Mutating a nanobody against an anti-sigma factor antagonist

The target, an anti-sigma factor antagonist from Eubacteriales: MVYEVANGVLIYYLPEELDHYAADMLKRKTAHVFDEEEIRYLIFDFSKTQFMDSSGIGLITGRFRMVHDKGGCVYAVHVNETIDRILLMSGIYRILKKMDSLDAIKKEMVKGGYYE

The starting nanobody: QVQLVETGGGLVQTGGSLRLSCKASGRTSDLLYMGWFRQAPGKERDFVAKINVVFGFTTYADSVKGRFTISRDNASNMVYLLMNNLKPEDTAVYYCAAERIGGSGDFGPGDIDYWGQGTQVTVSS

This is the structural model for those sequences.
């Protein structure tokens, strides 16, 4: 499973290597989601991810732009030390909020008015 | 280590309803999916339903859509399967199943990290 979507929430379950091929595949598979549903919360789950290049950064920034005008929030979870360093050096934490767990994200979303 | 315990199985007539319960205990914070499989005599364990235990997103096998509802208790590690309009072909042993964070997420039999002991559901004509 590469993503889940429901009730304005989109979760990317990122692969072991988030390279150009993987980023392009994720973009193609989820393009229709943004036409069919107003996405207010984006979650990037790095639990399987051991490597990421600039294509991964492009995926995140591109998807942020798709939800930003709607006041959407973008989260990262299960970020290991290697990926954390890449995200930090890219400056992406200005638009991407790192969270300790999926439960922590859910709690923050509920405080922001999310109802499931 | 996670333990799954099913309850609520039994004998019911065609058109009837049952509610299965699954209690998860142990290190449940690592779970992403819980759900149900069923196994009729001489058959493989077949997917029935799954729920994302954080966000509540549900998925159903085509054979049970519109008749079965999977849900989660917001206060505990309980997952339920409400089975309505039961048919003789629903007769099986029903297994609670769980998949951890970081798995494939496909919730196939080979993806399951923890299995319950199973509970018998029998639907009579």
């Amino acid at each position: 499973m590469v993503y889940e979507v429901a009730n304005g929430v989109l979760i990317y379950y990122l692969p072991e290597e988030l390279d150009h091929y993987a980023a392009d595949m994720l973009k193609r598979k989820t393009a229709h989601v943004f036409d069919e549903e107003e996405i207010r919360y984006l979650i990037f789950d790095f639990s399987k991810t051991q490597f990421m290049d600039s294509s991964g950064i492009g995926l995140i920034t591109g998807r942020f732009r798709m939800v930003h005008d709607k006041g959407g929030c973008v989260y990262a979870v299960h970020v290991n030390e290697t990926i954390d360093r890449i995200l930090l050096m890219s400056g992406i934490y200005r638009i991407l909020k790192k969270m300790d767990s999926l439960d922590a994200i859910k709690k923050e979303m509920v405080k922001g008015g999310y109802y499931e | 280590q996670v333990q799954l315990v099913e309850t609520g199985g039994g004998l019911v007539q065609t058109g009837g309803s049952l509610r299965l319960s699954c209690k998860a205990s142990g290190r449940t914070s690592d779970l992403l999916y819980m759900g149900w499989f069923r196994q009729a005599p001489g058959k493989e364990r077949d997917f029935v339903a799954k729920i994302n235990v954080v966000f509540g997103f549900t998925t159903y096998a085509d054979s049970v859509k519109g008749r079965f509802t999977i849900s989660r208790d917001n206060a505990s590690n309980m997952v339920y399967l409400l089975m309505n309009n039961l048919k003789p072909e629903d007769t099986a042993v029903y297994y609670c199943a769980a998949e951890r964070i970081g798995g494939s997420g496909d919730f196939g039999p080979g993806d399951i990290d923890y299995w319950g002991q199973g509970t018998q559901v029998t639907v009579s004509s």

Numbering is sequential along each chain, not by an antibody scheme. The target site combines strand residues (E4, V5, A6, V9, I11, Y13, I43, D45), a helix (L102, D103, I105, K106, M109) and loops (M1, L14, P15, S47, K48, H78). Every structure and binding outcome here is a prediction, with no measurement behind it. Each variant mutates the incumbent, the best binder so far, and is compared with it.

1. Problem: N52, in the binder's CDR2, hydrogen-bonds to target E4 and Y13. With N52→S, is predicted binding weaker or stronger? Solution: Weaker. No reliable binding pose emerges. Serine may be too short to reach those partners.

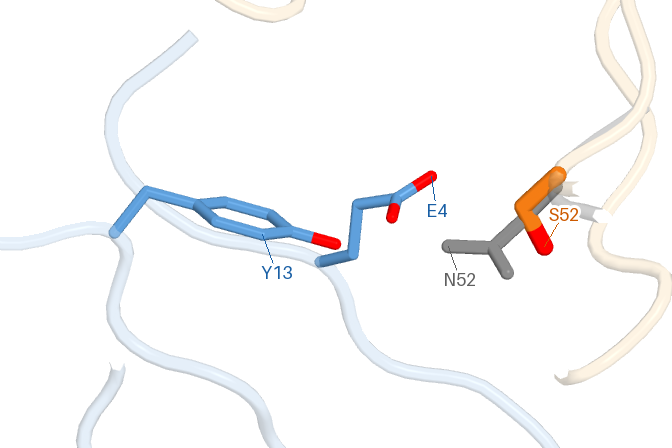
N52→S beside target E4 and Y13, with the old side chain gray, the new one orange and the target blue. The close-ups each come from a single predicted structure, whose polar contacts are dashed; a bond that most other predictions lack is treated as absent in the text.

2. Problem: CDR2's F57 lies against target E4, A6, V9 and I11. Would F57→H be expected to bind more weakly than the incumbent, or more strongly? Solution: Much more weakly, with the binder's placement uncertain. A polar ring may sit poorly on this largely hydrophobic strand surface.

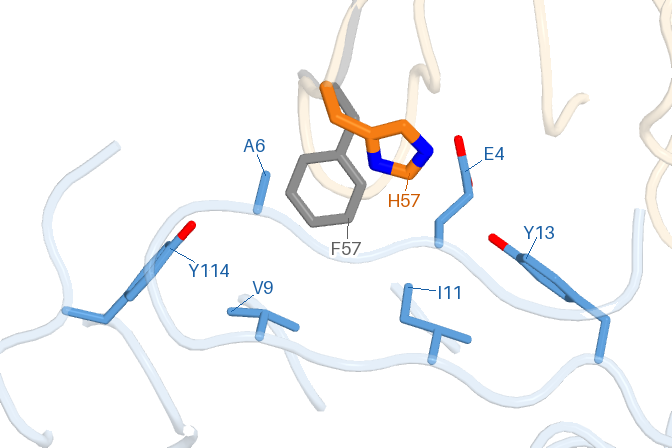
F57→H, laid onto the earlier design's pose, near target E4, A6, V9 and I11.

3. Problem: Binder N52 still hydrogen-bonds to target E4 and Y13. Is N52→Q tolerated without loss of predicted affinity? Solution: Yes, and it even improves, making this the incumbent. Q52 keeps only the bond to Y13, while binder V54 gains packing against target K106. The longer amide may let CDR2 settle better against the helix.

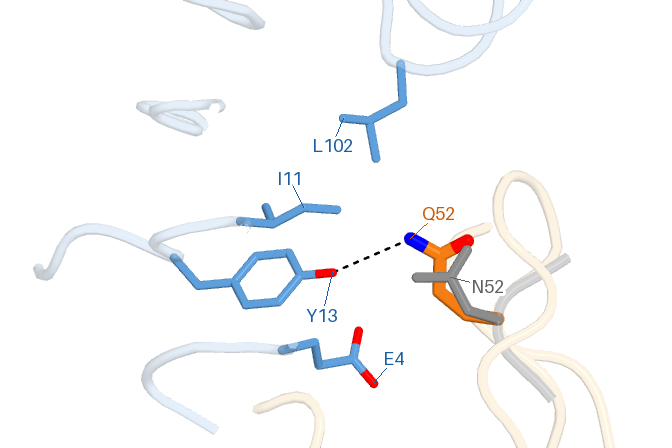
N52→Q among target E4, I11, Y13 and L102.

4. Problem: CDR1's Y33 packs against and hydrogen-bonds to target E4, and CDR3's S104 shares a backbone hydrogen bond with target M1. Is Y33→H + S104→G predicted to bind more strongly? Solution: Yes, and both mutations carry forward. The new residues keep those contacts, and binder F57 regains packing on target V9. Histidine offers E4 a smaller hydrogen-bonding ring and glycine loosens the loop, but neither can be credited alone.

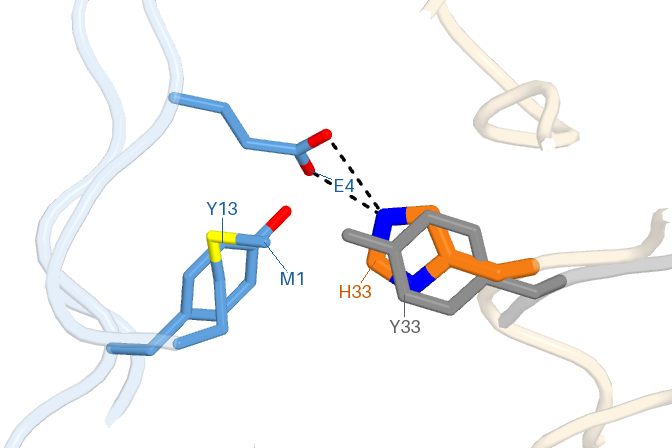
Y33→H near target M1, E4 and Y13.

5. Problem: In CDR3, I101 rests on target H78, and G105 makes a backbone hydrogen bond with target M1. Is I101→V + G105→P expected to bind worse? Solution: Yes, worse. V101 still meets H78, and P105 packs against target M1, V2 and Y13, but the backbone bond disappears and binder V54 leaves target D103. Proline's missing amide hydrogen or valine's smaller size could be responsible.

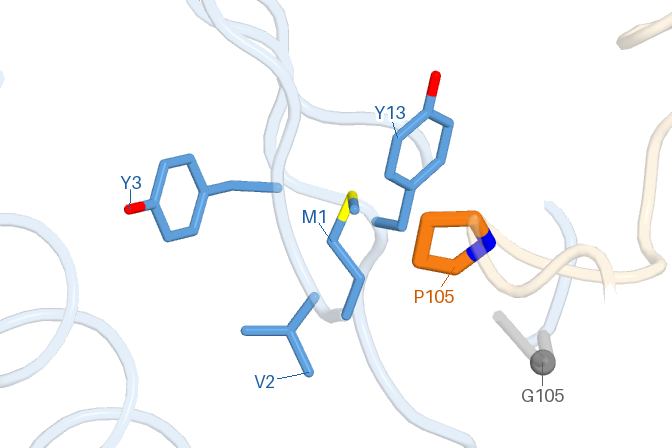
G105→P, with the old binder laid onto the new pose, near target M1, V2, Y3 and Y13.

6. Problem: CDR1's L32 packs against target Y13, while CDR3's G103 only grazes target K48. Does L32→Y + G103→L improve predicted binding? Solution: No, it falls. Y32 keeps Y13, adds packing on target D45 and L102, and hydrogen-bonds to D45 and H78. L103 remains marginal, and binder H33 reaches target M1. These added contacts do not explain the decline.

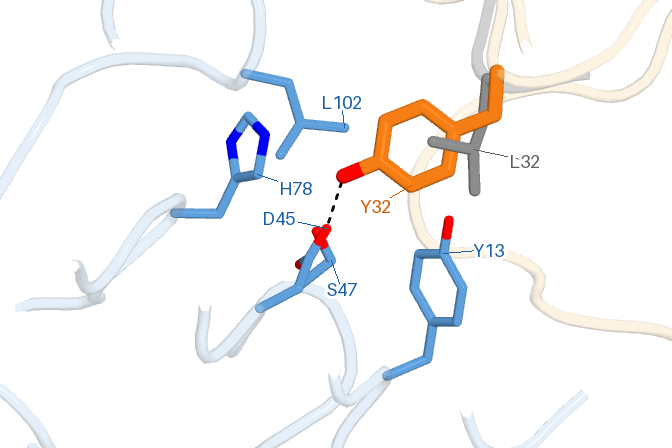
L32→Y among target Y13, D45, S47, H78 and L102.

7. Problem: CDR2's F55 nestles among target I11, I43, L102, K106, M109 and Y115. With F55→W, is modelled binding weaker or stronger? Solution: Far weaker, and no dependable pose is found. The pocket between strands and helix is probably too tight for tryptophan's double ring.

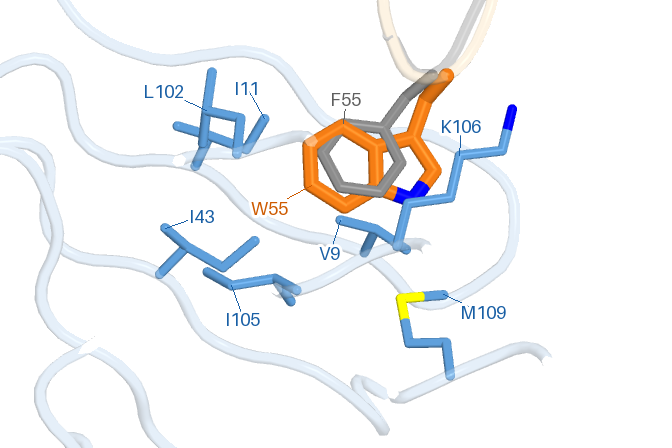
F55→W among target V9, I11, I43, L102, I105, K106 and M109.

8. Problem: Binder Q52 now only brushes target E4, I11, Y13 and L102, while the backbone of CDR3's G102 hydrogen-bonds to target S47. Would Q52→I + G102→D be predicted to weaken or strengthen binding? Solution: Weaken it greatly, leaving the pose unresolved. Isoleucine removes a polar group near E4, and aspartate may strain the loop or be repelled by target D45. Either could be the cause.

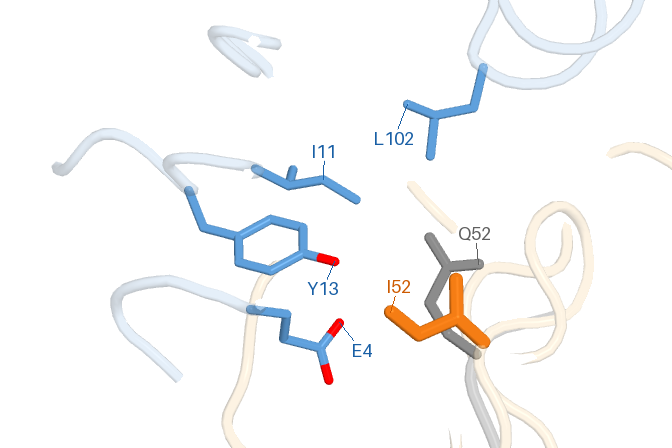
Q52→I beside target E4, I11, Y13 and L102.

9. Problem: Binder G105 touches target M1 through a backbone hydrogen bond. Is G105→R tolerated without loss of computed affinity? Solution: Yes, it improves greatly, and this variant becomes the incumbent. R105 gives up that bond but hydrogen-bonds to target S47 and the backbone of Y13 and L14, and packs against Y13 and K48. Binder G103 also gains a backbone bond to K48. Arginine's reach and multiple donors probably anchor CDR3 here.

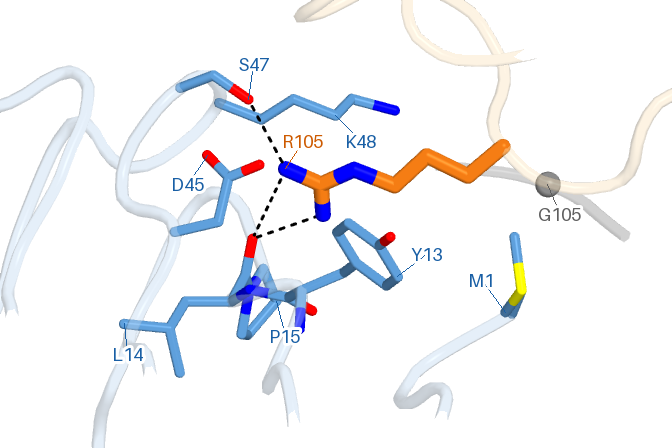
G105→R among target M1, Y13, L14, P15, D45, S47 and K48.

10. Problem: Binder I101 packs against target H78. Is I101→H predicted to bind more strongly? Solution: No, far more weakly. H101 keeps H78, adds packing on target L102, and hydrogen-bonds to D45 and, through its backbone, S47. The contacts alone do not account for the loss, though burying polar groups may cost more than the new bonds repay.

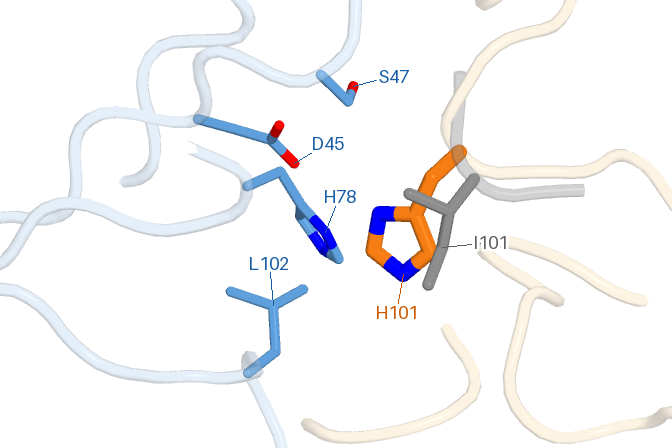
I101→H near target D45, S47, H78 and L102.

11. Problem: Binder F57 now covers target E4, V5, A6, V9 and I11. Is F57→A expected to bind worse? Solution: No, about equally, so the incumbent stays. A57 touches only E4, binder Q52 also packs there, and binder V54 loses target D103. The ring seems dispensable here, suggesting that histidine's earlier cost came from polarity, although that variant lacked R105 and the other adopted mutations.

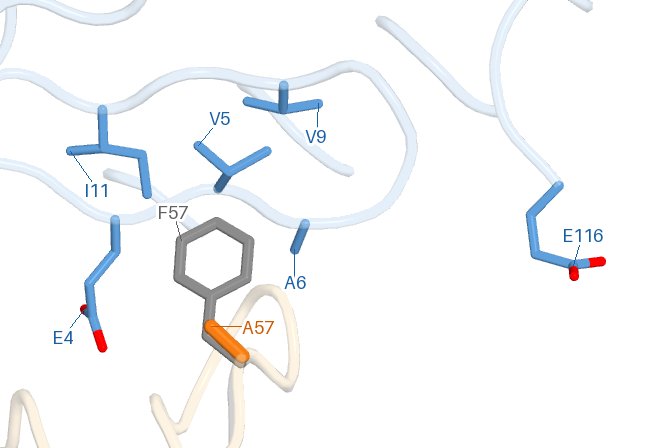
F57→A near target E4, V5, A6, V9 and I11.

12. Problem: Binder R105 hydrogen-bonds to target Y13, L14 and S47 and packs against Y13 and K48. Does R105→I improve predicted binding? Solution: No, it drops sharply. I105 merely packs against target V2 and Y13, and binder G103 loses its bond to K48. Hydrophobic contact apparently cannot replace arginine's polar network.

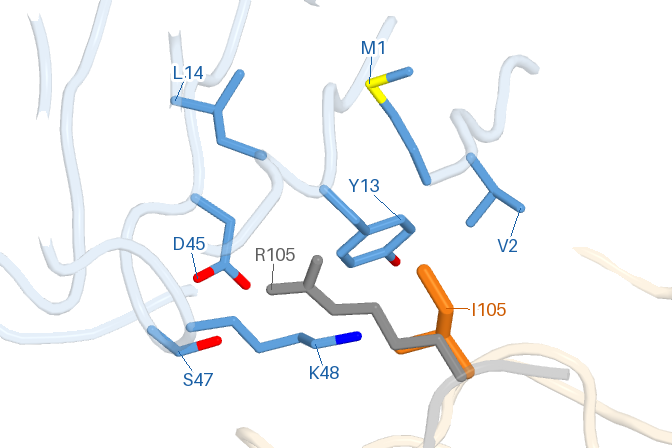
R105→I among target M1, V2, Y13, L14, S47 and K48.

13. Problem: CDR2's G56 has no consistent target contact, while binder R105 holds target Y13, L14, S47 and K48. With G56→L + R105→P, is predicted binding weaker or stronger? Solution: Far weaker. L56 finds no lasting partner, P105 packs against target M1, V2, E4 and Y13, and binder K50 forms a salt bridge with E4. Losing arginine's hydrogen bonds is the likely cause, though this pair alone cannot establish that.

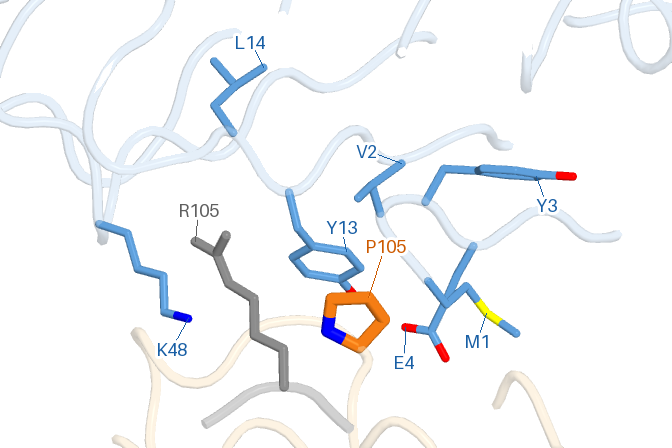
R105→P near target M1, V2, E4, Y13, L14 and K48.

14. Problem: Binder G56 still lacks a regular target partner. Would G56→L alone be expected to bind more weakly than the incumbent, or more strongly? Solution: Probably neither, and G56 stays. Leucine also makes no consistent contact. This points to R105→P as the source of the previous loss.

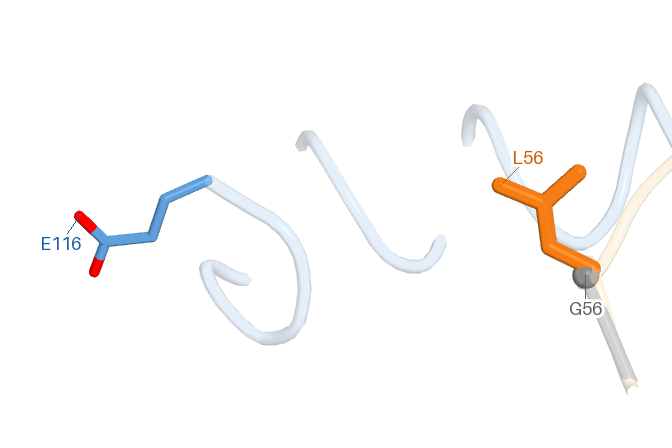
G56→L near target E116.

15. Problem: Binder I101 rests on target H78, and G103's backbone hydrogen-bonds to target K48. Is I101→V + G103→S tolerated without loss of predicted affinity? Solution: No, some is lost. V101 retains H78, but S103 only skims K48, without the bond. Glycine may permit a loop shape that serine disfavors. However, both variants containing V101 fare worse, so valine may share the blame.

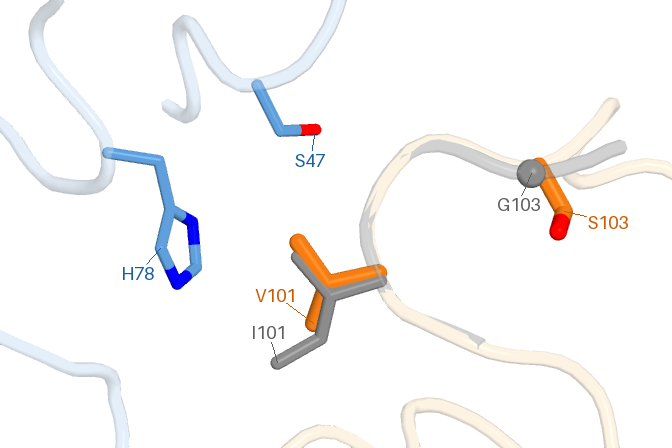
I101→V + G103→S near target S47 and H78.

16. Problem: Binder F55 contacts target V9, I11, I43, L102, I105, K106 and M109. Is F55→H predicted to bind more strongly? Solution: No, far more weakly, with no trustworthy pose. Histidine is smaller and polar, probably a poor match for this hydrophobic pocket. Taken with tryptophan, it suggests that both size and polarity matter.

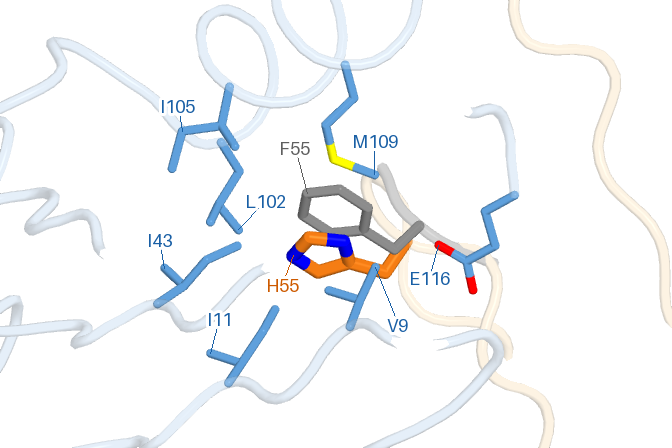
F55→H, laid onto the earlier design's pose, among target V9, I11, I43, L102, I105 and M109.

The best design is variant 9, carrying Y33→H + N52→Q + S104→G + G105→R. It is predicted to bind far better than the starting nanobody, with a confidently modelled interface.

Its sequence: QVQLVETGGGLVQTGGSLRLSCKASGRTSDLLHMGWFRQAPGKERDFVAKIQVVFGFTTYADSVKGRFTISRDNASNMVYLLMNNLKPEDTAVYYCAAERIGGGRDFGPGDIDYWGQGTQVTVSS

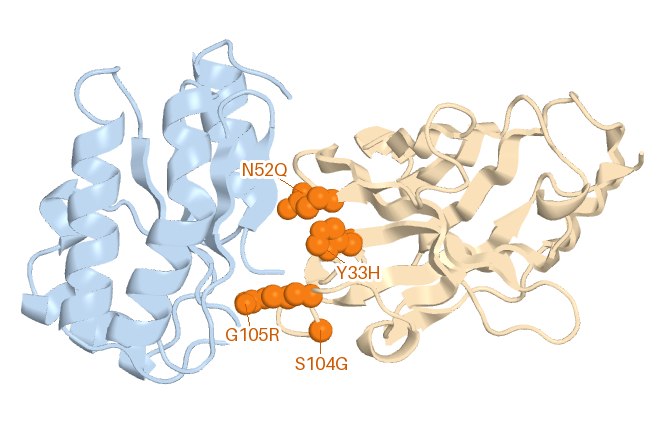
The final complex, with the target pale blue, the binder pale orange and the side chains that differ from the start as orange spheres.

The predictions favor two main anchors on the binder. One is phenylalanine at 55, filling the hydrophobic pocket between the target's strands and helix, with V54 against the helix beside it. The other is arginine at 105, bonding to target S47 and the backbone of Y13 and L14.

Around these, they favor a long amide at binder 52, a hydrogen-bonding ring at 33 for target E4, and hydrophobic L32 and I101 against target Y13 and H78. Binder D106 bonds to the backbone of target M1. The glycines at binder 102 and 103 appear worth keeping, though they are only mutated alongside other positions. Position 56 tolerates leucine and 57 tolerates alanine.

The predictions disfavor a larger or polar ring at binder 55, histidine at 57 or 101, serine at 52, and isoleucine or proline in place of R105. Extra contacts alone are no guide: both variants that add a hydrogen bond to target D45 are predicted to bind worse.